# A nanobody against a Christiangramia STAS domain

A phenylalanine sits on a helix of this target, with a cysteine, a methionine, a tyrosine and a valine close by. The protein is a STAS domain-containing protein from Christiangramia, and the binder is a nanobody that lies across this greasy patch and its charged border.

Target sequence: MIEIFTQGHQVKLNGQINSENVSEVEKQIDDLLDTYEGVSLDLNDISSIDTCGFFMLYVVQQRALLHGKKVEIECATNDMIKKHAAGSQLSFLFGSLKLV

Starting nanobody: DVQLVESGGGLVQPGGSLRLSCAASGRTLSNQLSGWFRQAPGKAREFVVAIPSEDLTLDAVSLEGRFTISRDNAKNTVYLQINSLRPEDTAVYYCASVDLSIPFSGRRGSFIDYWGQGTLVTVSS

A model of the two together, with the target as the first chain:
Amino acid sequence: MIEIFTQGHQVKLNGQINSENVSEVEKQIDDLLDTYEGVSLDLNDISSIDTCGFFMLYVVQQRALLHGKKVEIECATNDMIKKHAAGSQLSFLFGSLKLV
Amino acid sequence: DVQLVESGGGLVQPGGSLRLSCAASGRTLSNQLSGWFRQAPGKAREFVVAIPSEDLTLDAVSLEGRFTISRDNAKNTVYLQINSLRPEDTAVYYCASVDLSIPFSGRRGSFIDYWGQGTLVTVSS
Repeated sequence: MIEIFTQGHQVKLNGQINSENVSEVEKQIDDLLDTYEGVSLDLNDISSIDTCGFFMLYVVQQRALLHGKKVEIECATNDMIKKHAAGSQLSFLFGSLKLV
Repeated sequence: DVQLVESGGGLVQPGGSLRLSCAASGRTLSNQLSGWFRQAPGKAREFVVAIPSEDLTLDAVSLEGRFTISRDNAKNTVYLQINSLRPEDTAVYYCASVDLSIPFSGRRGSFIDYWGQGTLVTVSS
């Protein structure tokens, strides 16, 4: 359901982020933040993400911020994610998340 | 350890309002990312709203504008206000807390550190 590819401080996520895998995704990001000052998440090939997935992204950014580190989210070519950001139900989450 | 106790659930009419409380013991919620989730019968648990710790300058985040969250540090309590209640809001509502100060590596199992027992909200039809 989710494929996670890491190279240095960059993470590419393919597939679906949901309540079944959200903690696995968080752990991979947190492990890299133990080593690097920042992590870049490429979500351009994510096909779906539920409210738990968006909240997990919020948590990783907040934890990084608290520890002086940075999580950047790249979704410039992902119309599904950008549409969720523009929708009334989830638009405020993207106001707190730093999307590229 | 943090102990979270929800209260305020019950039976309400459609269009009504309800305020849920989450009282914490052990640690202060001002240092925690606090939030509410809900789970309707036969459905996955769903994020509703969260408020960041006071150390961060980010705003509270919410699934819908009908849900608002607030914090009362003197009472070590987080509140969920639910307005314009609908039958589909019927669910068990869970208080959740994340200790963002926990180091990055070594976390296992869950992105949420503490859960309350839940409080049932039933919106009659």

Nothing here is measured in the lab: the structures and the changes in binding are all computer predictions. Numbering runs sequentially along each chain and follows no antibody scheme.

The phenylalanine is the target's F55. At the start, the binder surrounds it with L33 from CDR1, A50 from CDR2, the framework's F37 and F47, and F111 and I112 from CDR3. CDR3 also reaches the target's E26, D30 and R63. Every mutation is in the binder, and each variant is compared with the template, the best design up to that point.

## The edges of the site

D113Y replaces a CDR3 aspartate that only grazes the target's R63. Predicted affinity is about the same. The tyrosine hydrogen-bonds to the target's E26 and leans on V59, but other contacts slip, including binder A50 against target F55, so gains and losses may cancel. The starting design remains the template.

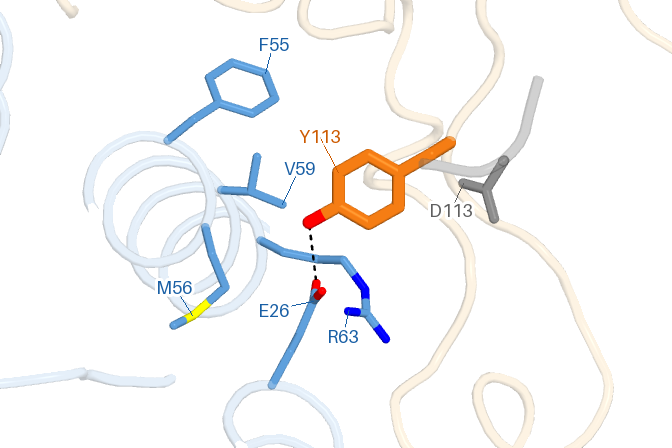
D113Y near the target's E26, V59 and R63, with the old side chain in gray, the new one in orange and target residues in blue. Here and below, any dashes link polar atoms that lie close in one sampled model; the discussion ignores those that don't recur across predictions.

Q32M changes a CDR1 glutamine that has no lasting contact with the target. The modelled interaction holds level. Methionine finds no partner either, and the mutation is dropped.

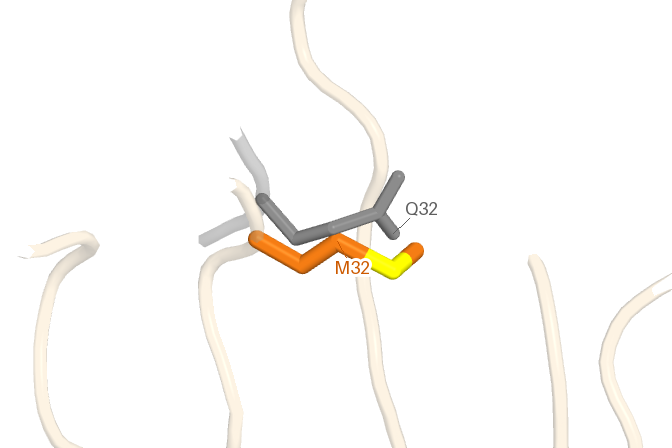
Q32M, with no target residue near enough to draw.

In CDR2, L56M alters a leucine resting against the target's Q62 and L65. This leaves predicted affinity essentially unchanged, and leucine stays. Methionine keeps Q62 and lets go of L65, which suggests that the L65 contact contributes little.

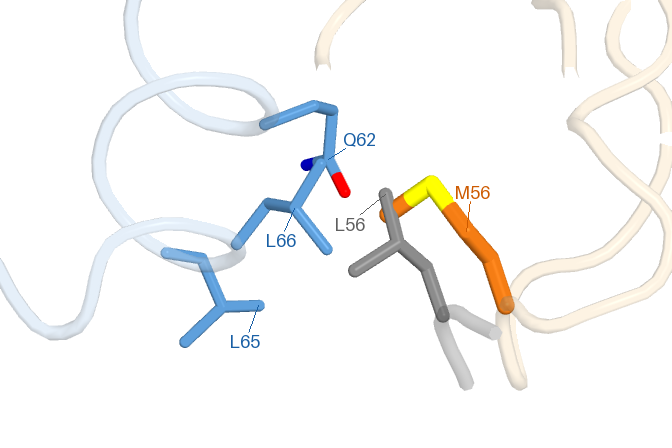
L56M beside the target's Q62, L65 and L66.

## CDR3 between the helices

S110T adds a methyl group to a CDR3 serine that brushes the target's S23 and E26. The modelled interaction is neither stronger nor weaker. Threonine stays just as peripheral, and the template is unchanged.

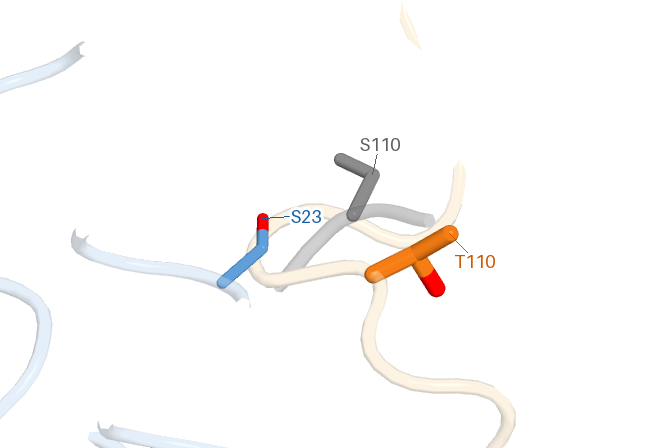
S110T next to the target's S23.

Its neighbor F111 bridges two target helices, touching V22 and E26 on one and F55 and M56 on the other, while its backbone hydrogen-bonds to S23. With F111G, the modelled interaction gets weaker. Glycine offers only a backbone hydrogen bond to the target's E26, and binder A50 loses touch with F55. The likely cost is the hydrophobic surface that the ring covered, so phenylalanine stays.

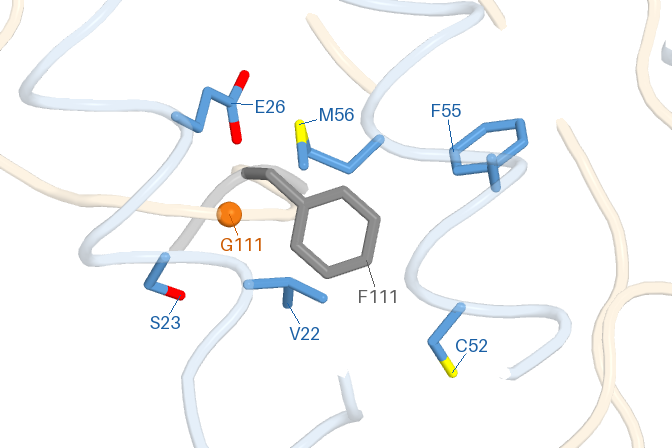
F111G among the target's V22, S23, E26, F55 and M56.

R107L removes a CDR3 arginine that forms a salt bridge with the target's E26 but also lies against the like-charged R63. Predicted affinity hardly moves, and the variant is set aside. Leucine makes nonpolar contact with the target's D30 and R63. Losing an attraction and a repulsion together may be an even trade, or neither may matter much.

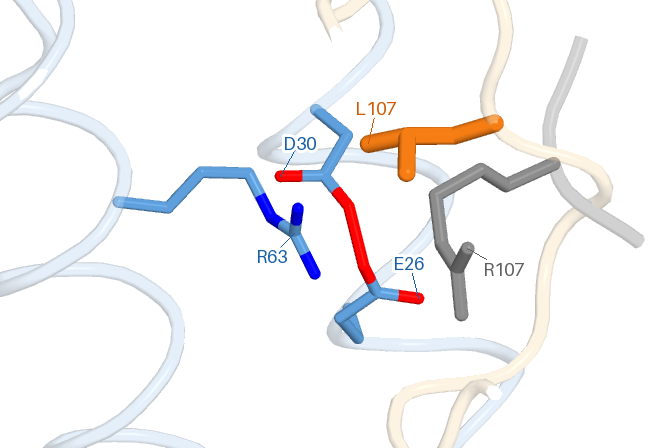
R107L with the target's E26, D30 and R63.

F111R puts a long, charged side chain in place of the ring that contacts the target's V22, E26, F55 and M56. Predicted affinity is lower. The arginine merely skims S23 and forms no salt bridge with E26. It appears to vacate the patch without compensation, and it is not kept.

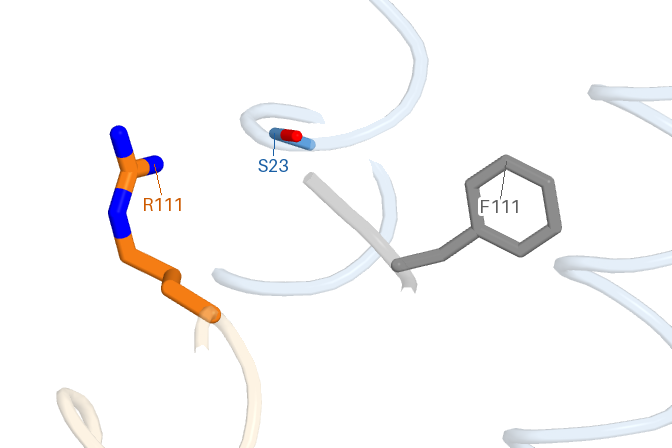
F111R near the target's S23, with the old binder laid onto the new pose.

## CDR2 and the aromatic face

P52L changes a CDR2 proline that sits just at the limit of contact with the target's Y58 and Q62. The modelled interaction gets stronger. Leucine settles against the target's F55 and Y58, and the pose shifts: binder L58 moves from Q62 to T51 and F55, binder L56 also leaves Q62, and framework F47 meets C52. The longer hydrophobic side chain probably fills space beside the aromatic rings, though freeing the backbone from proline may help too. This variant becomes the template.

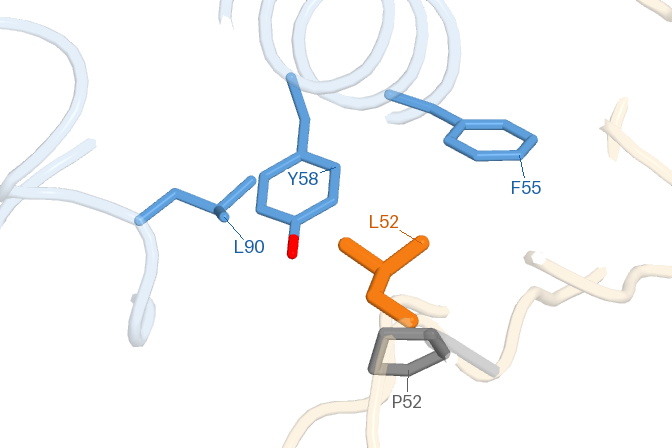
P52L with the target's F55, Y58 and L90, the old binder laid onto the new pose.

## CDR3 and the charged border

S110R revisits the serine that lies loosely beside the target's S23 and E26. There is no appreciable change in predicted affinity. Despite the nearby acid, arginine stays as detached as threonine did, and serine is retained.

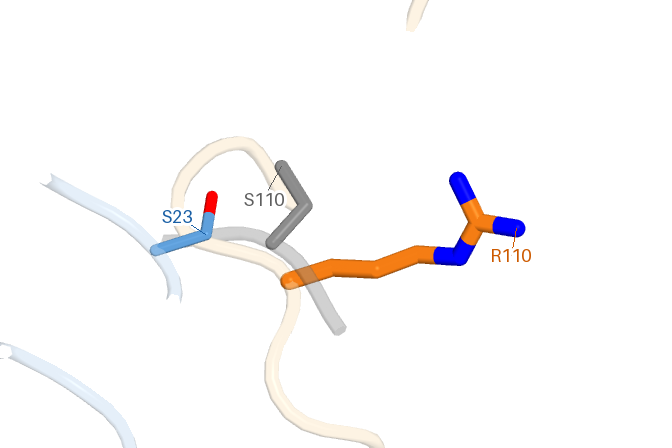
S110R beside the target's S23.

In this template, binder F111 touches the target's C52 and V59 as well as V22, E26, F55 and M56. F111K makes the modelled interaction much weaker. Lysine still lies along E26, F55 and M56, and its backbone bonds to E26, but the other partners are gone, and binder V98 and L100 both lose the target's V59. A flexible chain ending in a charge seems a poor stand-in for a broad, nonpolar ring. Phenylalanine stays.

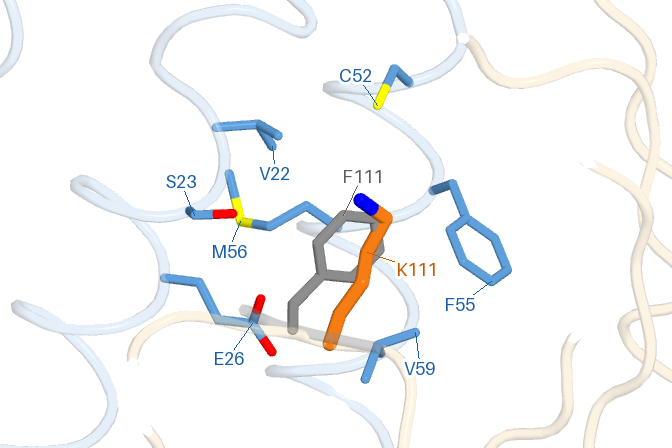
F111K among the target's V22, E26, C52, F55, M56 and V59.

F104Y adds a hydroxyl to the CDR3 ring that nestles among the target's D30, L33, R63, A64, H67 and K69. Predicted affinity comes out about equal. Tyrosine occupies much the same niche, gaining D34, losing K69 and hydrogen-bonding to the backbone of A64. The new bond may only repay the cost of taking the hydroxyl out of water, and the template stands.

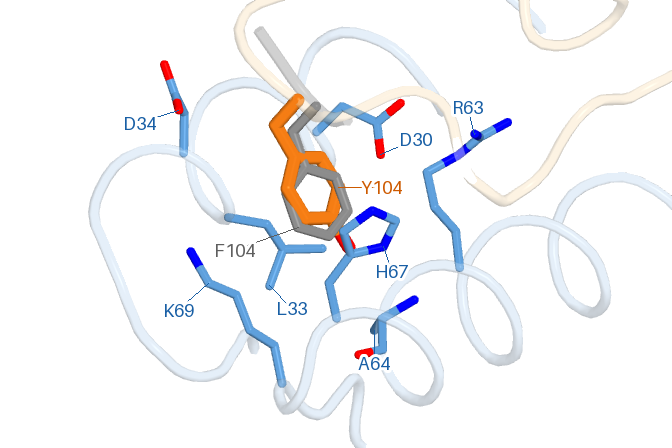
F104Y surrounded by the target's D30, L33, D34, R63, A64, H67 and K69.

D99L changes a CDR3 aspartate whose contact is a backbone hydrogen bond to the target's R63. The modelled interaction stays as it was. Leucine preserves that bond, as one would expect of a main-chain contact, and is not adopted.

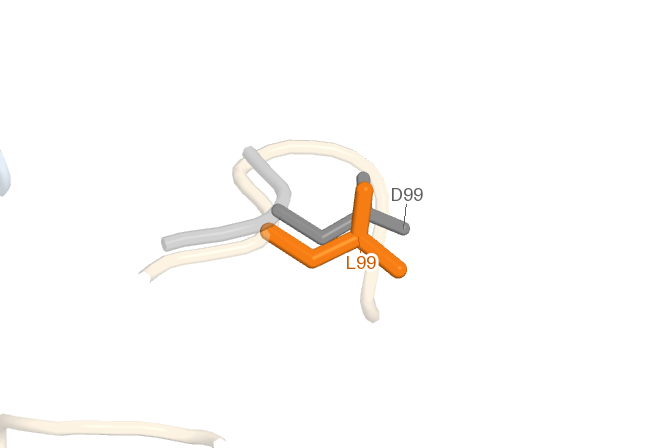
D99L, with no target residue close enough to show.

R107N shortens the arginine, which now pairs with both E26 and D30 of the target while still lying against R63. Predicted affinity is little affected. Asparagine has no steady partner, and small contacts rearrange elsewhere. Together with the leucine result, this suggests that the salt bridges bring little net benefit. The template keeps arginine.

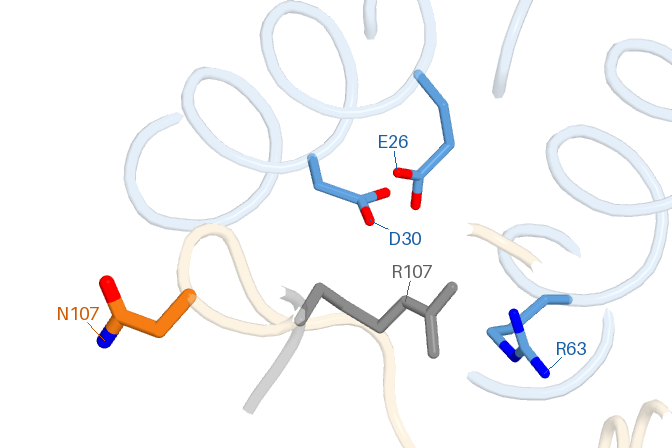
R107N near the target's E26, D30 and R63.

S105Y enlarges a CDR3 serine that is just within reach of the target's D34. The modelled interaction shows no real change, so serine remains. The ring does lie against D34, but an acidic side chain probably offers it little hydrophobic surface.

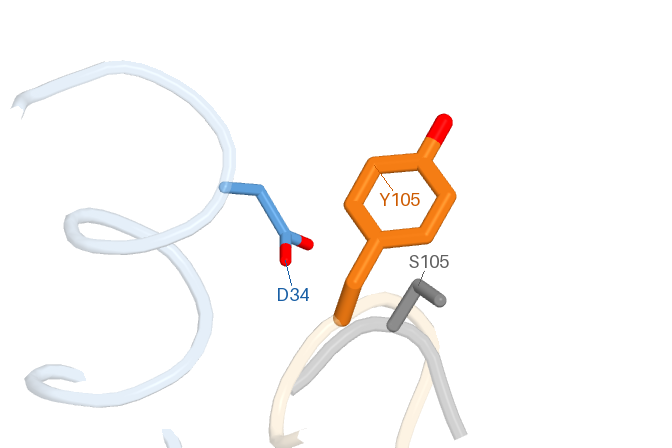
S105Y next to the target's D34.

## Across the three loops

One variant combines L33P in CDR1, S53T and E54D in CDR2, and F104Y in CDR3. Beforehand, binder L33 touches the target's Y58, S53 and E54 have no steady partners, and F104 sits in its niche by R63 and H67. Predicted affinity is higher, and all four mutations enter the template.

Binder P33 now contacts the target's F55, while T53 hydrogen-bonds to Y58 through both backbone and side chain. D54 stays out of contact, Y104 again bonds to the backbone of target A64, and binder L52 extends its reach to F92. A closer fit around F55 and Y58 is a plausible explanation, especially as F104Y alone was neutral, but no single mutation can be given the credit.

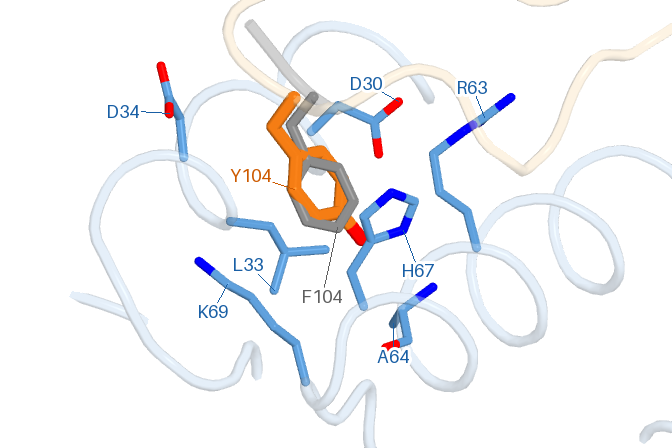
F104Y in the combined variant, with the target's D30, L33, D34, R63, A64, H67 and K69.

L29I swaps one branched side chain for another at a CDR1 position with no steady target contact. The modelled interaction is about as strong as before. Isoleucine also stays clear of the target and is not carried forward.

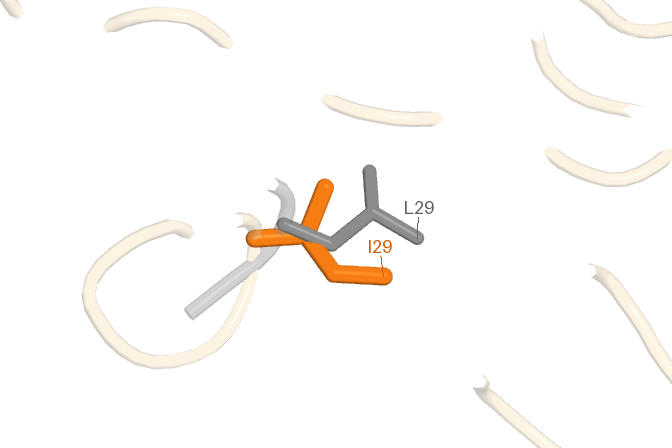
L29I, with no target residue in drawing range.

L29I is then joined by L56G in CDR2 and by V98T and G106R in CDR3. In the template, binder L56 touches the target's F92 and V98 touches V59, while L29 and G106 have no regular partners. Predicted affinity stays level, and the template does not change. Threonine, shaped much like valine, keeps the V59 contact; glycine gives up F92; and I29 and R106 engage nothing. Position 56 again looks tolerant, although opposing effects could be hidden in the combination.

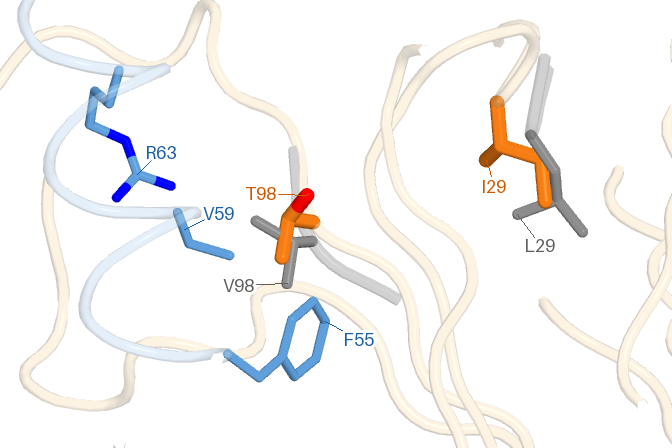
V98T and L29I, with the target's F55, V59 and R63.

T53F, D59W, R107Y and F111Y together place aromatic side chains across CDR2 and CDR3. Binder T53 starts out hydrogen-bonded to the target's Y58, and the backbone of D59 to T51. R107 by now only grazes E26 and D30, and F111 spans S23, E26, F55, M56 and V59. The modelled interaction gets weaker, and the set is discarded.

Binder F53 touches the target's Y58 and Q62 but loses the hydrogen bonds, W59 adds Q89, and Y107 finds no partner. Y111 keeps most of the old ring's neighbors, with its backbone bond moving from S23 to E26. Binder F37 also loses target C52. The missing bonds to Y58 or a hydroxyl in the greasy patch could be responsible, but this variant cannot separate them.

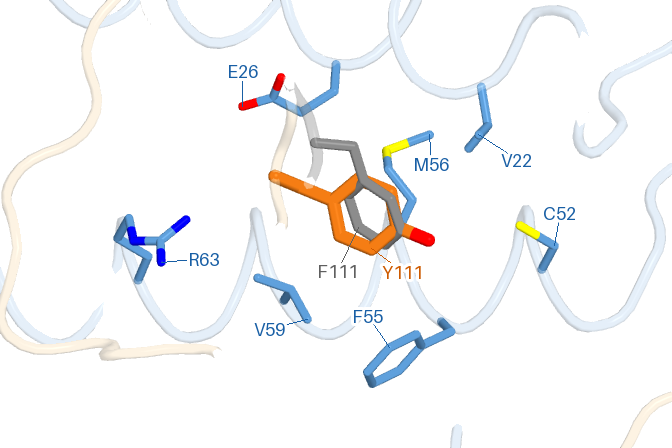
F111Y in the combined variant, among the target's V22, E26, F55, M56, V59 and R63.

Another variant pairs L52F and D59N in CDR2 with I102S and F111R in CDR3. In the template, binder L52 lies against the target's F55, Y58 and F92, D59 bonds to T51, I102 skims R63 and H67, and F111 bridges the helices. Predicted affinity is far lower, so none of these is kept.

Binder F52 retains the same aromatic partners, N59 loses the bond to target T51, and S102 gains a backbone bond to H67. R111 makes backbone bonds to E26 and R63 but leaves F55, M56 and V59. F111R is the leading suspect because it lowered predicted affinity alone, though the others may add to the loss.

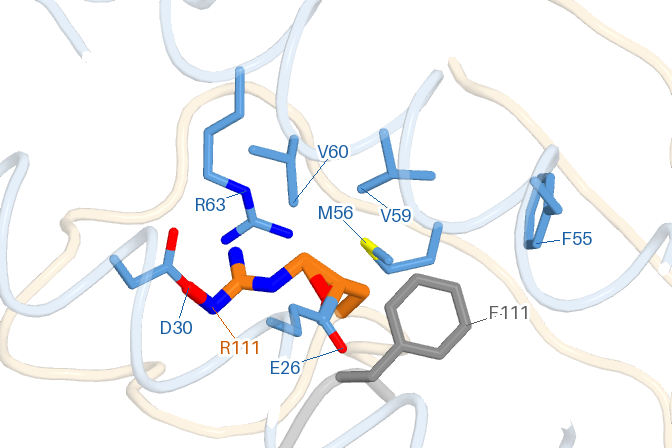
F111R in the combined variant, near the target's E26, F55, M56, V59 and R63.

## The whole interface

The best design carries L33P, P52L, S53T, E54D and F104Y. Its predicted affinity is far higher than that of the starting nanobody, and its interface is modelled with confidence.

Final nanobody: DVQLVESGGGLVQPGGSLRLSCAASGRTLSNQPSGWFRQAPGKAREFVVAILTDDLTLDAVSLEGRFTISRDNAKNTVYLQINSLRPEDTAVYYCASVDLSIPYSGRRGSFIDYWGQGTLVTVSS

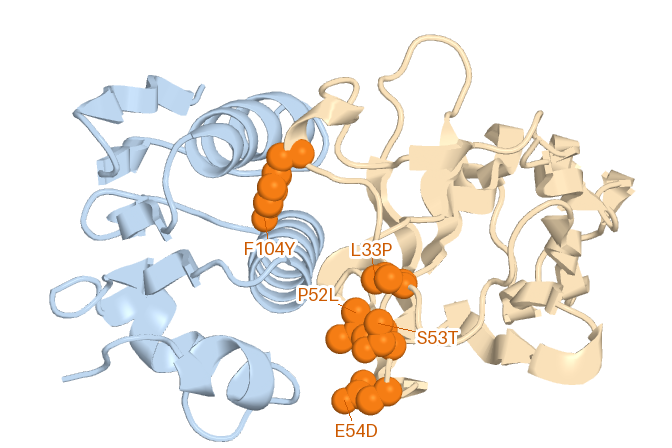
The final complex, with the target in pale blue, the binder in pale orange and the side chains that differ from the start as orange spheres.

The predictions favor a binder that covers the target's F55 and its neighbors with nonpolar side chains. On one side, binder position 111 is best served by phenylalanine, lying over F55, M56 and V59. On the other, leucine at 52 is preferred to proline and reaches F55, Y58 and F92. Binder P33, F47, A50 and L58 complete the cover, though their individual contributions are untested.

Around this core, the favored design has a small hydroxyl-bearing residue at 53 bonded to the target's Y58, a feature supported only as part of a combination. At 104, phenylalanine and tyrosine do about equally well in the niche by the target's R63 and H67.

The predictions argue most clearly against glycine or a positive charge at binder position 111, even with the target's E26 nearby. They give little reward for salt bridges or added bulk along the acidic border, and the substitutions tried singly at binder positions 29, 32, 56, 99, 105, 107, 110 and 113 make little difference.